The target was the PINc domain of endoribonuclease Nob1 from Archaeoglobus fulgidus.

Target sequence: EVHVIDSSAIFQRKAVYRNMVTVPEVVAEILDEASALYFSVKNFRVEEASPESVEEVKEAARKTGDIHKLSDTDIKVLAKALDEIKKGNEVVLVTDDYAIQN

Starting nanobody, numbered sequentially along the chain: EVQLVESGGGLVQPGRSLTLSCAASGFTFSTATMGWYRQAPGKQRELVAAISTEGPNYADSVKGRFTISRDNAKNSIYLQMNSLRPEDTALYYCAKITPYIGSSGGYGIYIYWGQGTQVTVSS

Predicted structure:
């Protein structure tokens, strides 16, 4: 089981899972020293989302007219979750607003 | 409405081949990420193969033996299963792996499932 971590999980100190991954865009949002220290002592994997999964997310958002509702970071986090699913992992998306349904 | 209908399952002897089909409707097929999952009795459902616009991915246990393919003209995906083994016995599901954006700004991934087709590999 892979936990894909967004920025809110880091700021709220909720990134407490054994198998965690995030994207460079989330790391770039860590600007305060306390959050940076929290991040540095945890065993996060930091991996880019694949370009094909990024485009897939953007296309889904365009079809619904919802592309404006997602930050670039949100797009990358969701794309990374899609990457992990494509590899055959069970995925939990750790965010303020939602987890993977079904 | 997303509909996924699997076919082609059956009873086969070890070492033989079988092709599964999944007919899809209710969505733009050509850009969708599709996959085959399987669930053996008493085990968790696991991904076997996925196919996106950038090509296929496979579980390690089936690499070299199984091939996923897509026919956009028929709105269908296929799973060619060669060199079948008893451990491939499972209920096989077609899946649509779908990123979504909620109306309140939340986001996530939803998986639509077919009803499954049984593959049994036995002497």

All structures and binding outcomes described here were computed, not measured in a laboratory.

The first mutant combined Y107→R, G108→A and I109→L in the binder's CDR3. Y107 had rested on target L70, D74, L78 and L93, with G108 barely engaged. I109 had contacted target L78, A81, L82, I85 and I100 and paired its backbone with that of Q101. The predicted grip on the target loosened, and no reliable pose emerged. Placing a charged arginine among leucines may have contributed, though the swaps were not separated.

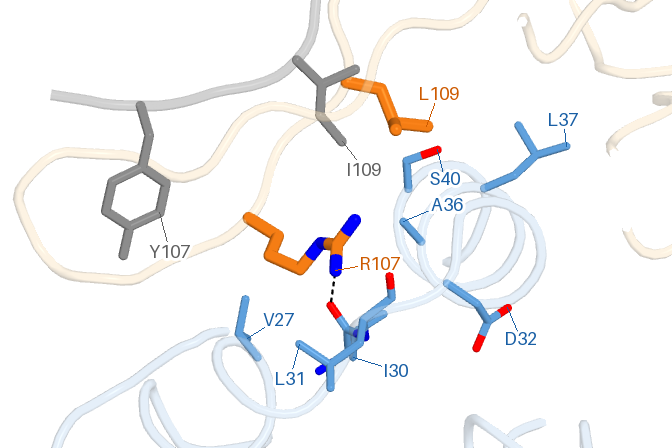
Y107→R and I109→L near target I30, L31 and D32, with the old binder overlaid on the new pose (old side chains gray, new orange, target residues blue). Dashes in these pictures mark polar contacts in a single prediction; the discussion ignores those that don't recur across predictions.

The next mutant carried E54→R, I97→N, I109→V and I111→R. E54 had touched target E52, I97 and I109 had shared target I85, and I111 had grazed target Q101 and N102. With these swaps in the binder, predicted affinity fell. The complex could not be modelled with confidence, possibly because replacing three isoleucines removed too much nonpolar surface.

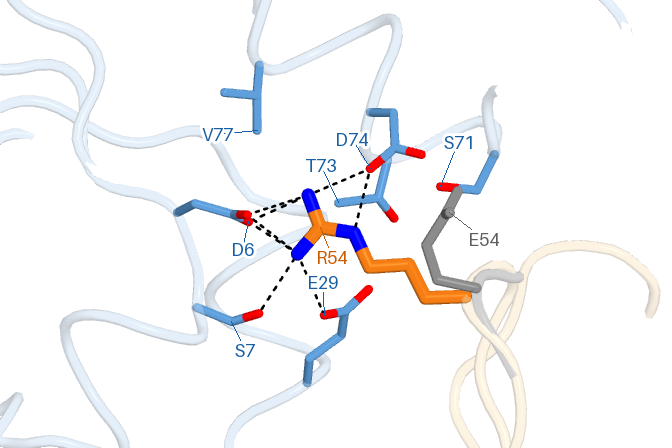
E54→R near target D6, E29 and D74, with the old binder overlaid on the new pose.

T31→R changed a CDR1 residue that had only brushed target K63. Against the target, this mutant was predicted to perform on par with the working design, still the starting sequence, and it was not kept. R31 formed a salt bridge with E59 on a target helix. Other contacts came and went, and the new charge pair brought no clear net benefit.

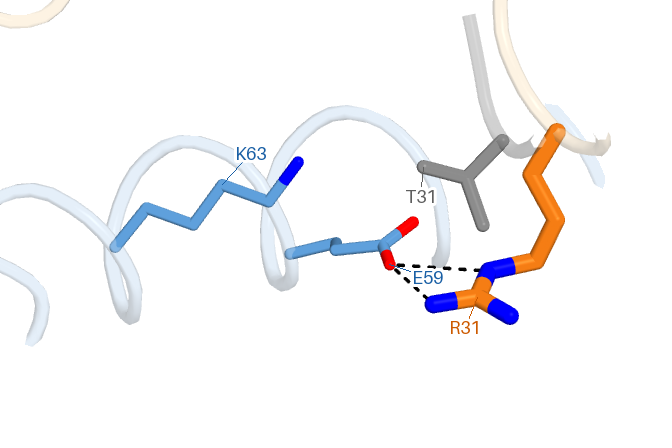
T31→R with target E59 and K63.

Y110→K replaced a CDR3 tyrosine that had lain against target Q101. The predicted affinity roughly equalled that of the working design, which was retained. K110 barely reached target N102, suggesting that the aromatic contact had contributed little.

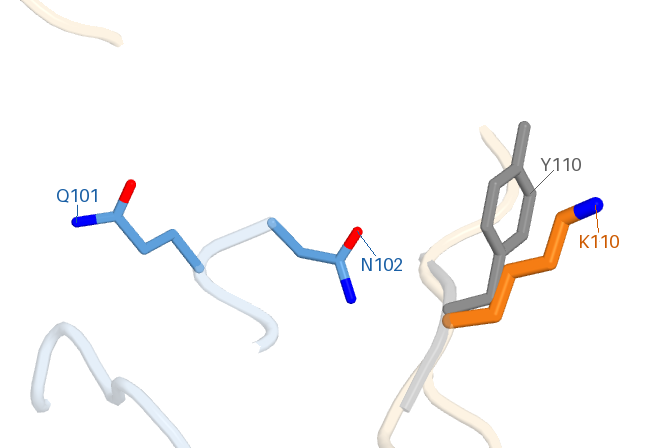
Y110→K with target Q101 and N102.

S52→Q in CDR2 was combined with Y100→V, S103→Y and I111→Q. Y100 had contacted target Y98, and S103 had made a backbone hydrogen bond to target K69, while S52 and I111 were marginal. Compared with the working design, the mutant's modelled binding was judged worse. Its placement was uncertain, so the loss could not be traced to any one contact.

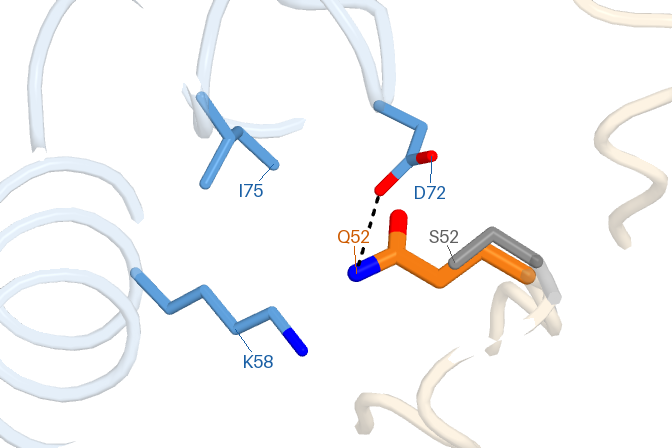
S52→Q near target K58, D72 and I75, with the old binder overlaid on the new pose.

Another CDR3 mutant carried I97→N, G106→Y and Y112→L. I97 had leaned on target I85, G106 had skimmed target D97, and Y112 had lacked a stable contact. The computed grip loosened, and the pose was unresolved. A polar asparagine may have suited target I85 poorly, or tyrosine may have been too bulky for the glycine's place.

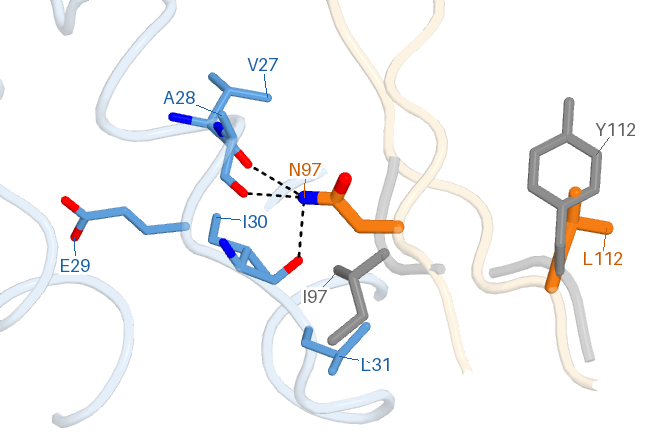
I97→N and Y112→L near target V27 to L31, with the old binder overlaid on the new pose.

A50→Q, P99→Y, Y100→V and G102→V were introduced together. P99 had sat against target V57 and L78, and Y100 against target Y98, while A50 and G102 had lightly met target K86 and K69, respectively. When these swaps entered the binder, predicted affinity dropped. No dependable structure resulted, leaving crowding by Y99 and loss of the Y100 ring as untested explanations.

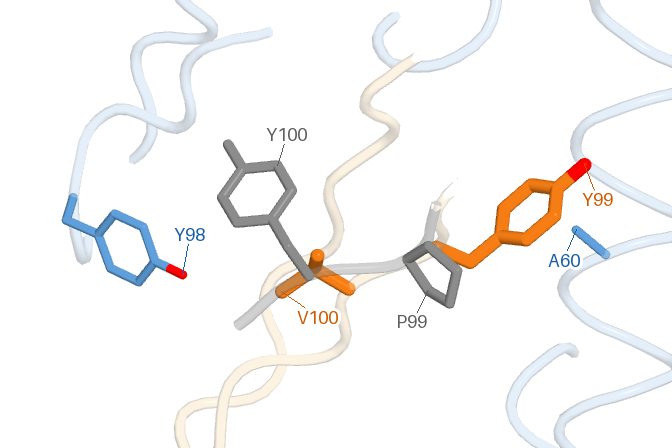
P99→Y and Y100→V near target A60 and Y98, with the old binder overlaid on the new pose.

The following mutant combined E54→D, S103→G, G106→S and I111→Y. E54 had contacted target E52 and S103 had bonded to target K69, whereas G106 and I111 had made only glancing contact. Its predicted performance matched that of the working design, and it was not adopted. S106 gained a backbone hydrogen bond to target D97, and Y111 engaged target Q101 and N102. D54 formed a salt bridge with target K86 but lay near the like-charged E52, and the bond to target K69 disappeared. These gains and losses may have cancelled.

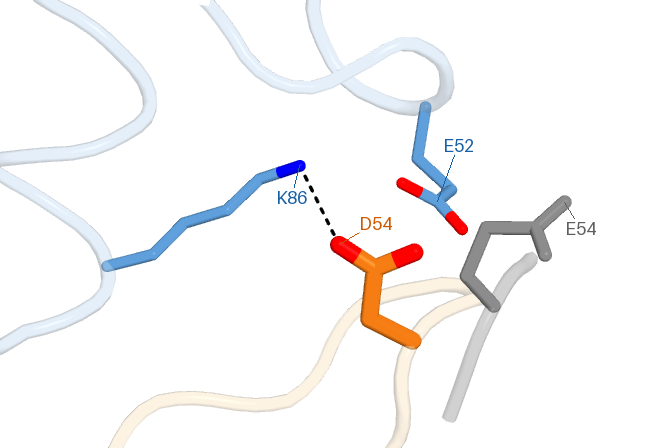
E54→D with target E52 and K86.

G102→E, G106→H and I109→L altered two glycines at the fringes of target K69 and D97, along with the isoleucine on the target's nonpolar patch around L82 and I85. The expected affinity trailed that of the working design. The new contacts were uncertain, but larger side chains at both glycines, or leucine's different branching, might have disturbed the fit of CDR3.

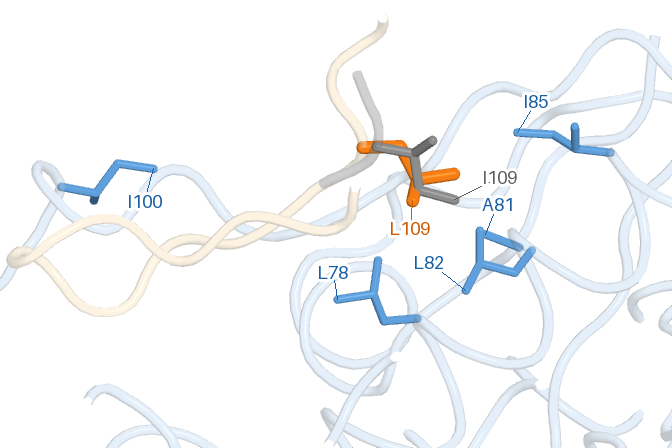
I109→L with target L78, A81, L82, I85 and I100.

I97→R, I109→D and Y110→K placed three charges in CDR3. Both isoleucines had contacted target I85, and Y110 had met target Q101. Set against the working design, predicted binding was judged worse, with no trustworthy pose. Because Y110→K alone had been neutral, the likelier cause was the cost of burying charge where the isoleucines had been.

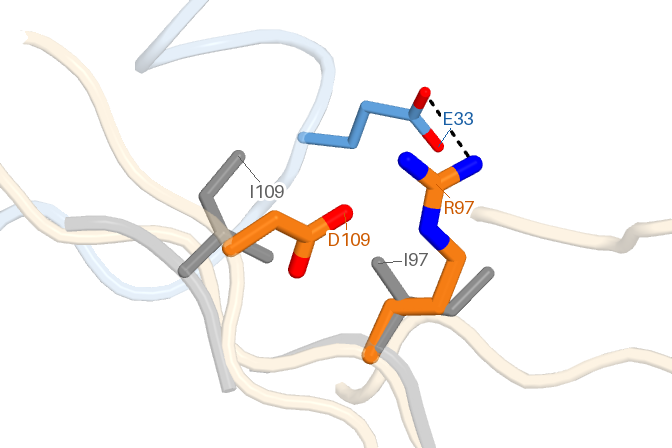
I109→D and I97→R with target E33, the old binder overlaid on the new pose.

T28→D in CDR1 was tested with G102→E and I109→L. T28 and G102 had just reached target K63 and K69, respectively, while I109 had covered the nonpolar patch. The modelled grip slackened, and the binder could not be placed reliably. Any attraction between the new acids and those lysines was apparently insufficient.

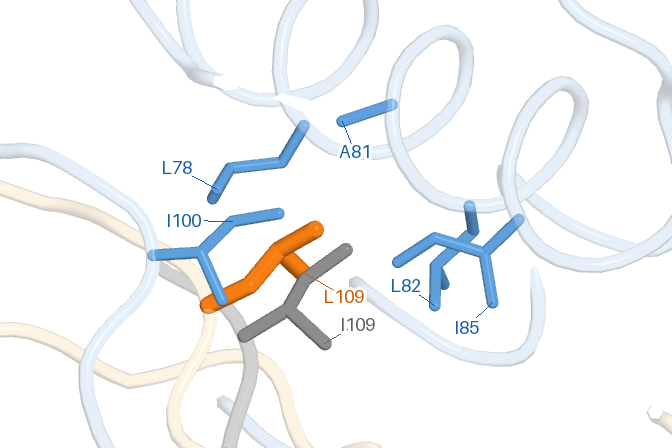
I109→L among target L78, A81, L82, I85 and I100.

I97→G, G108→A and I109→L changed both isoleucines on target I85 and a glycine close to target L78 and L93. Once these swaps were made, computed affinity declined, and no pose was well supported. Every mutant containing I109→L had fared worse, suggesting that shape mattered there as well as hydrophobicity, although the swap never occurred alone.

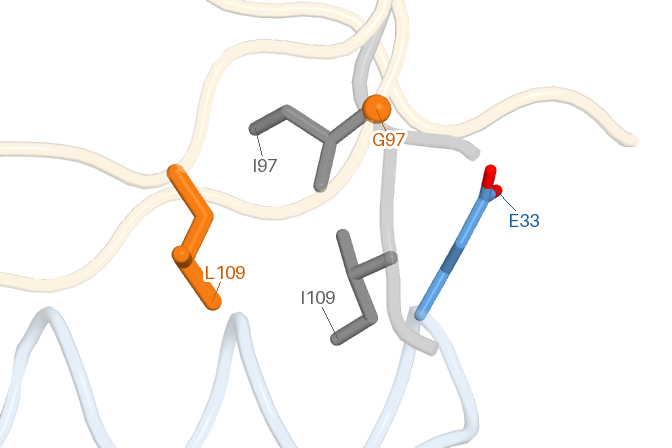
I109→L and I97→G with target E33, the old binder overlaid on the new pose.

E54→G was next combined with G106→S and I111→Y. E54 had lain against target E52, G106 had grazed target D97, and I111 had brushed target Q101 and N102. Against the target, this mutant was predicted to perform better, and it became the working design. G54 largely withdrew from target E52, S106 settled against target D97, and Y111 contacted target I85 and N102. Removing an acid beside another acid plausibly relieved repulsion, while the larger side chains filled out loose contacts. The earlier mutant with S106 and Y111 had kept an acid at position 54 and lost S103, and either difference could explain why it only tied.

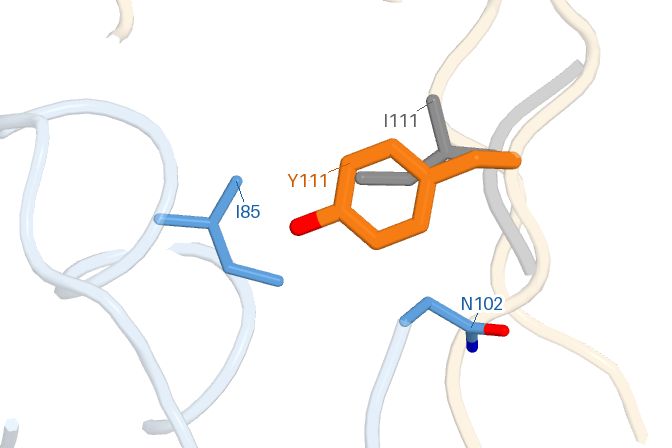
I111→Y with target I85 and N102.

On this background, G54→E was joined by P56→T, Y100→D and Y110→K. G54, Y100 and Y110 had made faint contact with target E52, L78 and N102, respectively, and P56 had no steady partner. The predicted affinity fell far short of the working design's. The pose was unreliable, but renewed repulsion from target E52 and an aspartate near target L78 were plausible costs.

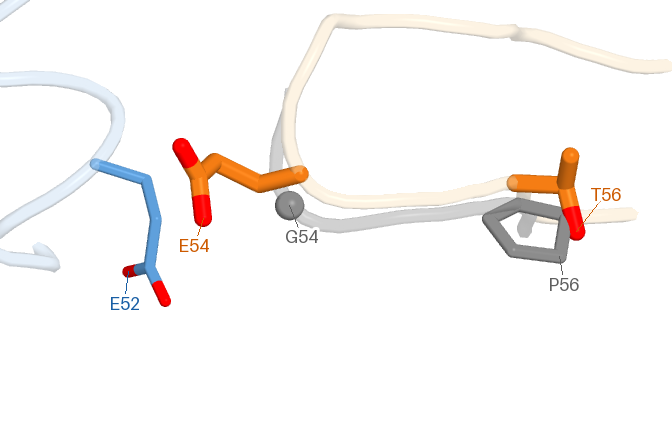
G54→E and P56→T with target E52.

Another mutant carried I101→V, S103→Q, G108→V and Y111→L. I101 had nestled among target A60, A61, D66 and L70, and S103 had bonded to target K69. G108 had skirted target L78, L93 and I100, while Y111 had rested on target I85 and N102. Relative to the working design, computed binding was judged far worse. No convincing pose was found, though smaller residues at 101 and 111 may have lost packing, and valine may have strained the loop at 108.

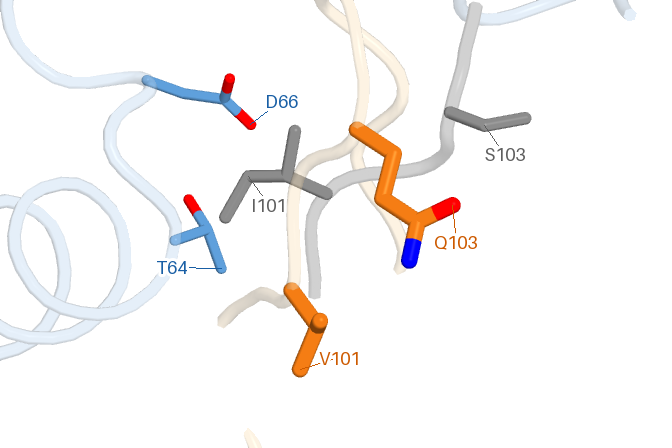
I101→V and S103→Q near target T64 and D66, with the old binder overlaid on the new pose.

The single swap P99→I replaced the CDR3 proline that had contacted target E56, V57, A60 and L78. The predicted grip loosened sharply, and no confident placement remained. The contacts did not explain this, since isoleucine is chemically suited to that largely nonpolar site.

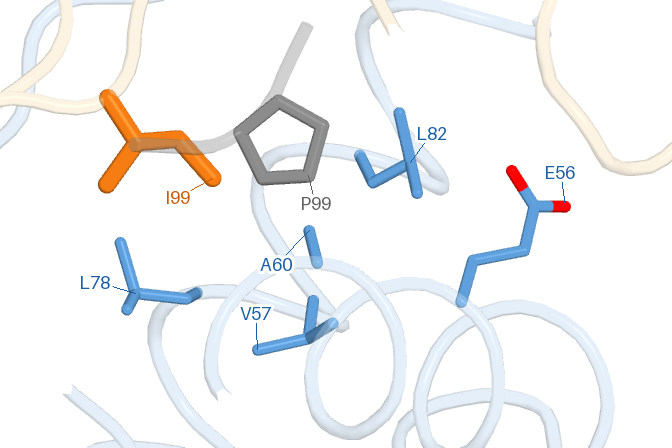
P99→I with target E56, V57, A60, L78 and L82.

P99→I was then combined with T31→R, G102→S and Y110→K. P99 had occupied the site around target V57, T31 and G102 had lacked steady contacts, and Y110 had grazed target N102. With all four swaps in the binder, predicted affinity rose, and the mutant became the working design. I99 fitted against target V57, A60 and L78, and R31 formed a salt bridge with target E59, while S102 and K110 remained peripheral. Binder Y107 gained a hydrogen bond to target D74, although S103 lost its bond to target K69. Singly, P99→I had been strongly unfavorable, and T31→R and Y110→K had been neutral in the starting design, so the benefit probably depended on the combination.

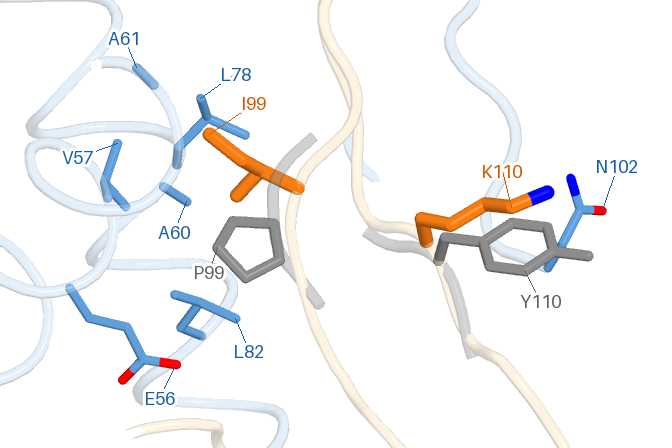
P99→I and Y110→K with target V57, A60, L78 and N102.

T53→V changed a CDR2 residue that had scarcely touched target E52. Against the target, the mutant was predicted to outperform the working design, and it was kept. Valine replaced a hydroxyl with a methyl group but made no steady target contact, so the interface did not account for the gain.

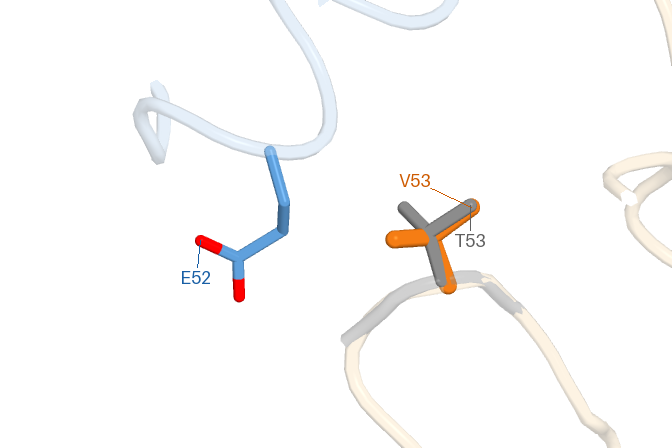
T53→V with target E52.

The best design overall thus carried T31→R, T53→V, E54→G, P99→I, G102→S, G106→S, Y110→K and I111→Y. Its predicted binding was far better than that of the starting nanobody, and its interface was modelled with moderate confidence.

Final sequence: EVQLVESGGGLVQPGRSLTLSCAASGFTFSRATMGWYRQAPGKQRELVAAISVGGPNYADSVKGRFTISRDNAKNSIYLQMNSLRPEDTALYYCAKITIYISSSGSYGIKYYWGQGTQVTVSS

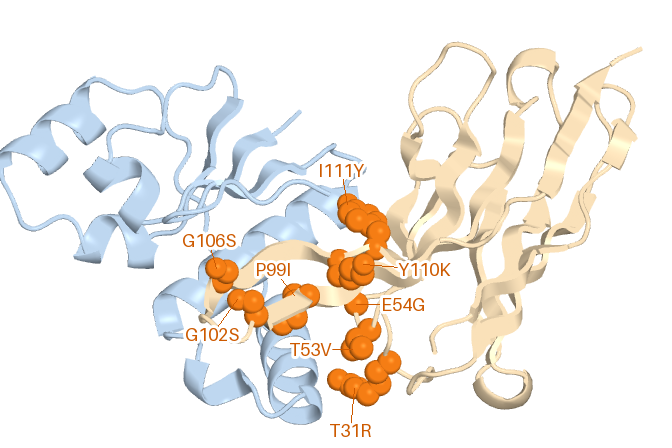
The final complex, with the target pale blue, the binder pale orange and side chains that differ from the start as orange spheres.

Taken together, the predictions favored a binder whose CDR3 covered the target's nonpolar helical surface. Binder isoleucines supplied much of this cover: I97 on target I85, I99 on target V57, A60 and L78, I101 around target A61 and L70, and I109 on target A81, L82 and I85. Binder Y107 combined a ring against target L70, L78 and L93 with hydrogen bonds to target D6 and D74, while binder Y100 and Y111 reached target I100 and N102, respectively. At the polar rim, binder R31 paired with target E59, binder T33 bonded to target E56, and binder S52 and N57 met target K86. Valine was preferred at binder position 53, for reasons the contacts left open, and glycine at 54 and serine at 106 were favored as part of a group.

The predictions disfavored mutants that put charged or polar residues at binder positions 97 and 109, reshaped I109 even conservatively, removed the rings of Y100 or Y107, or enlarged G108. An acid facing target E52 also appeared best avoided. These cautions all rested on combined swaps, and P99→I showed that the same swap could fare very differently depending on the changes that accompanied it.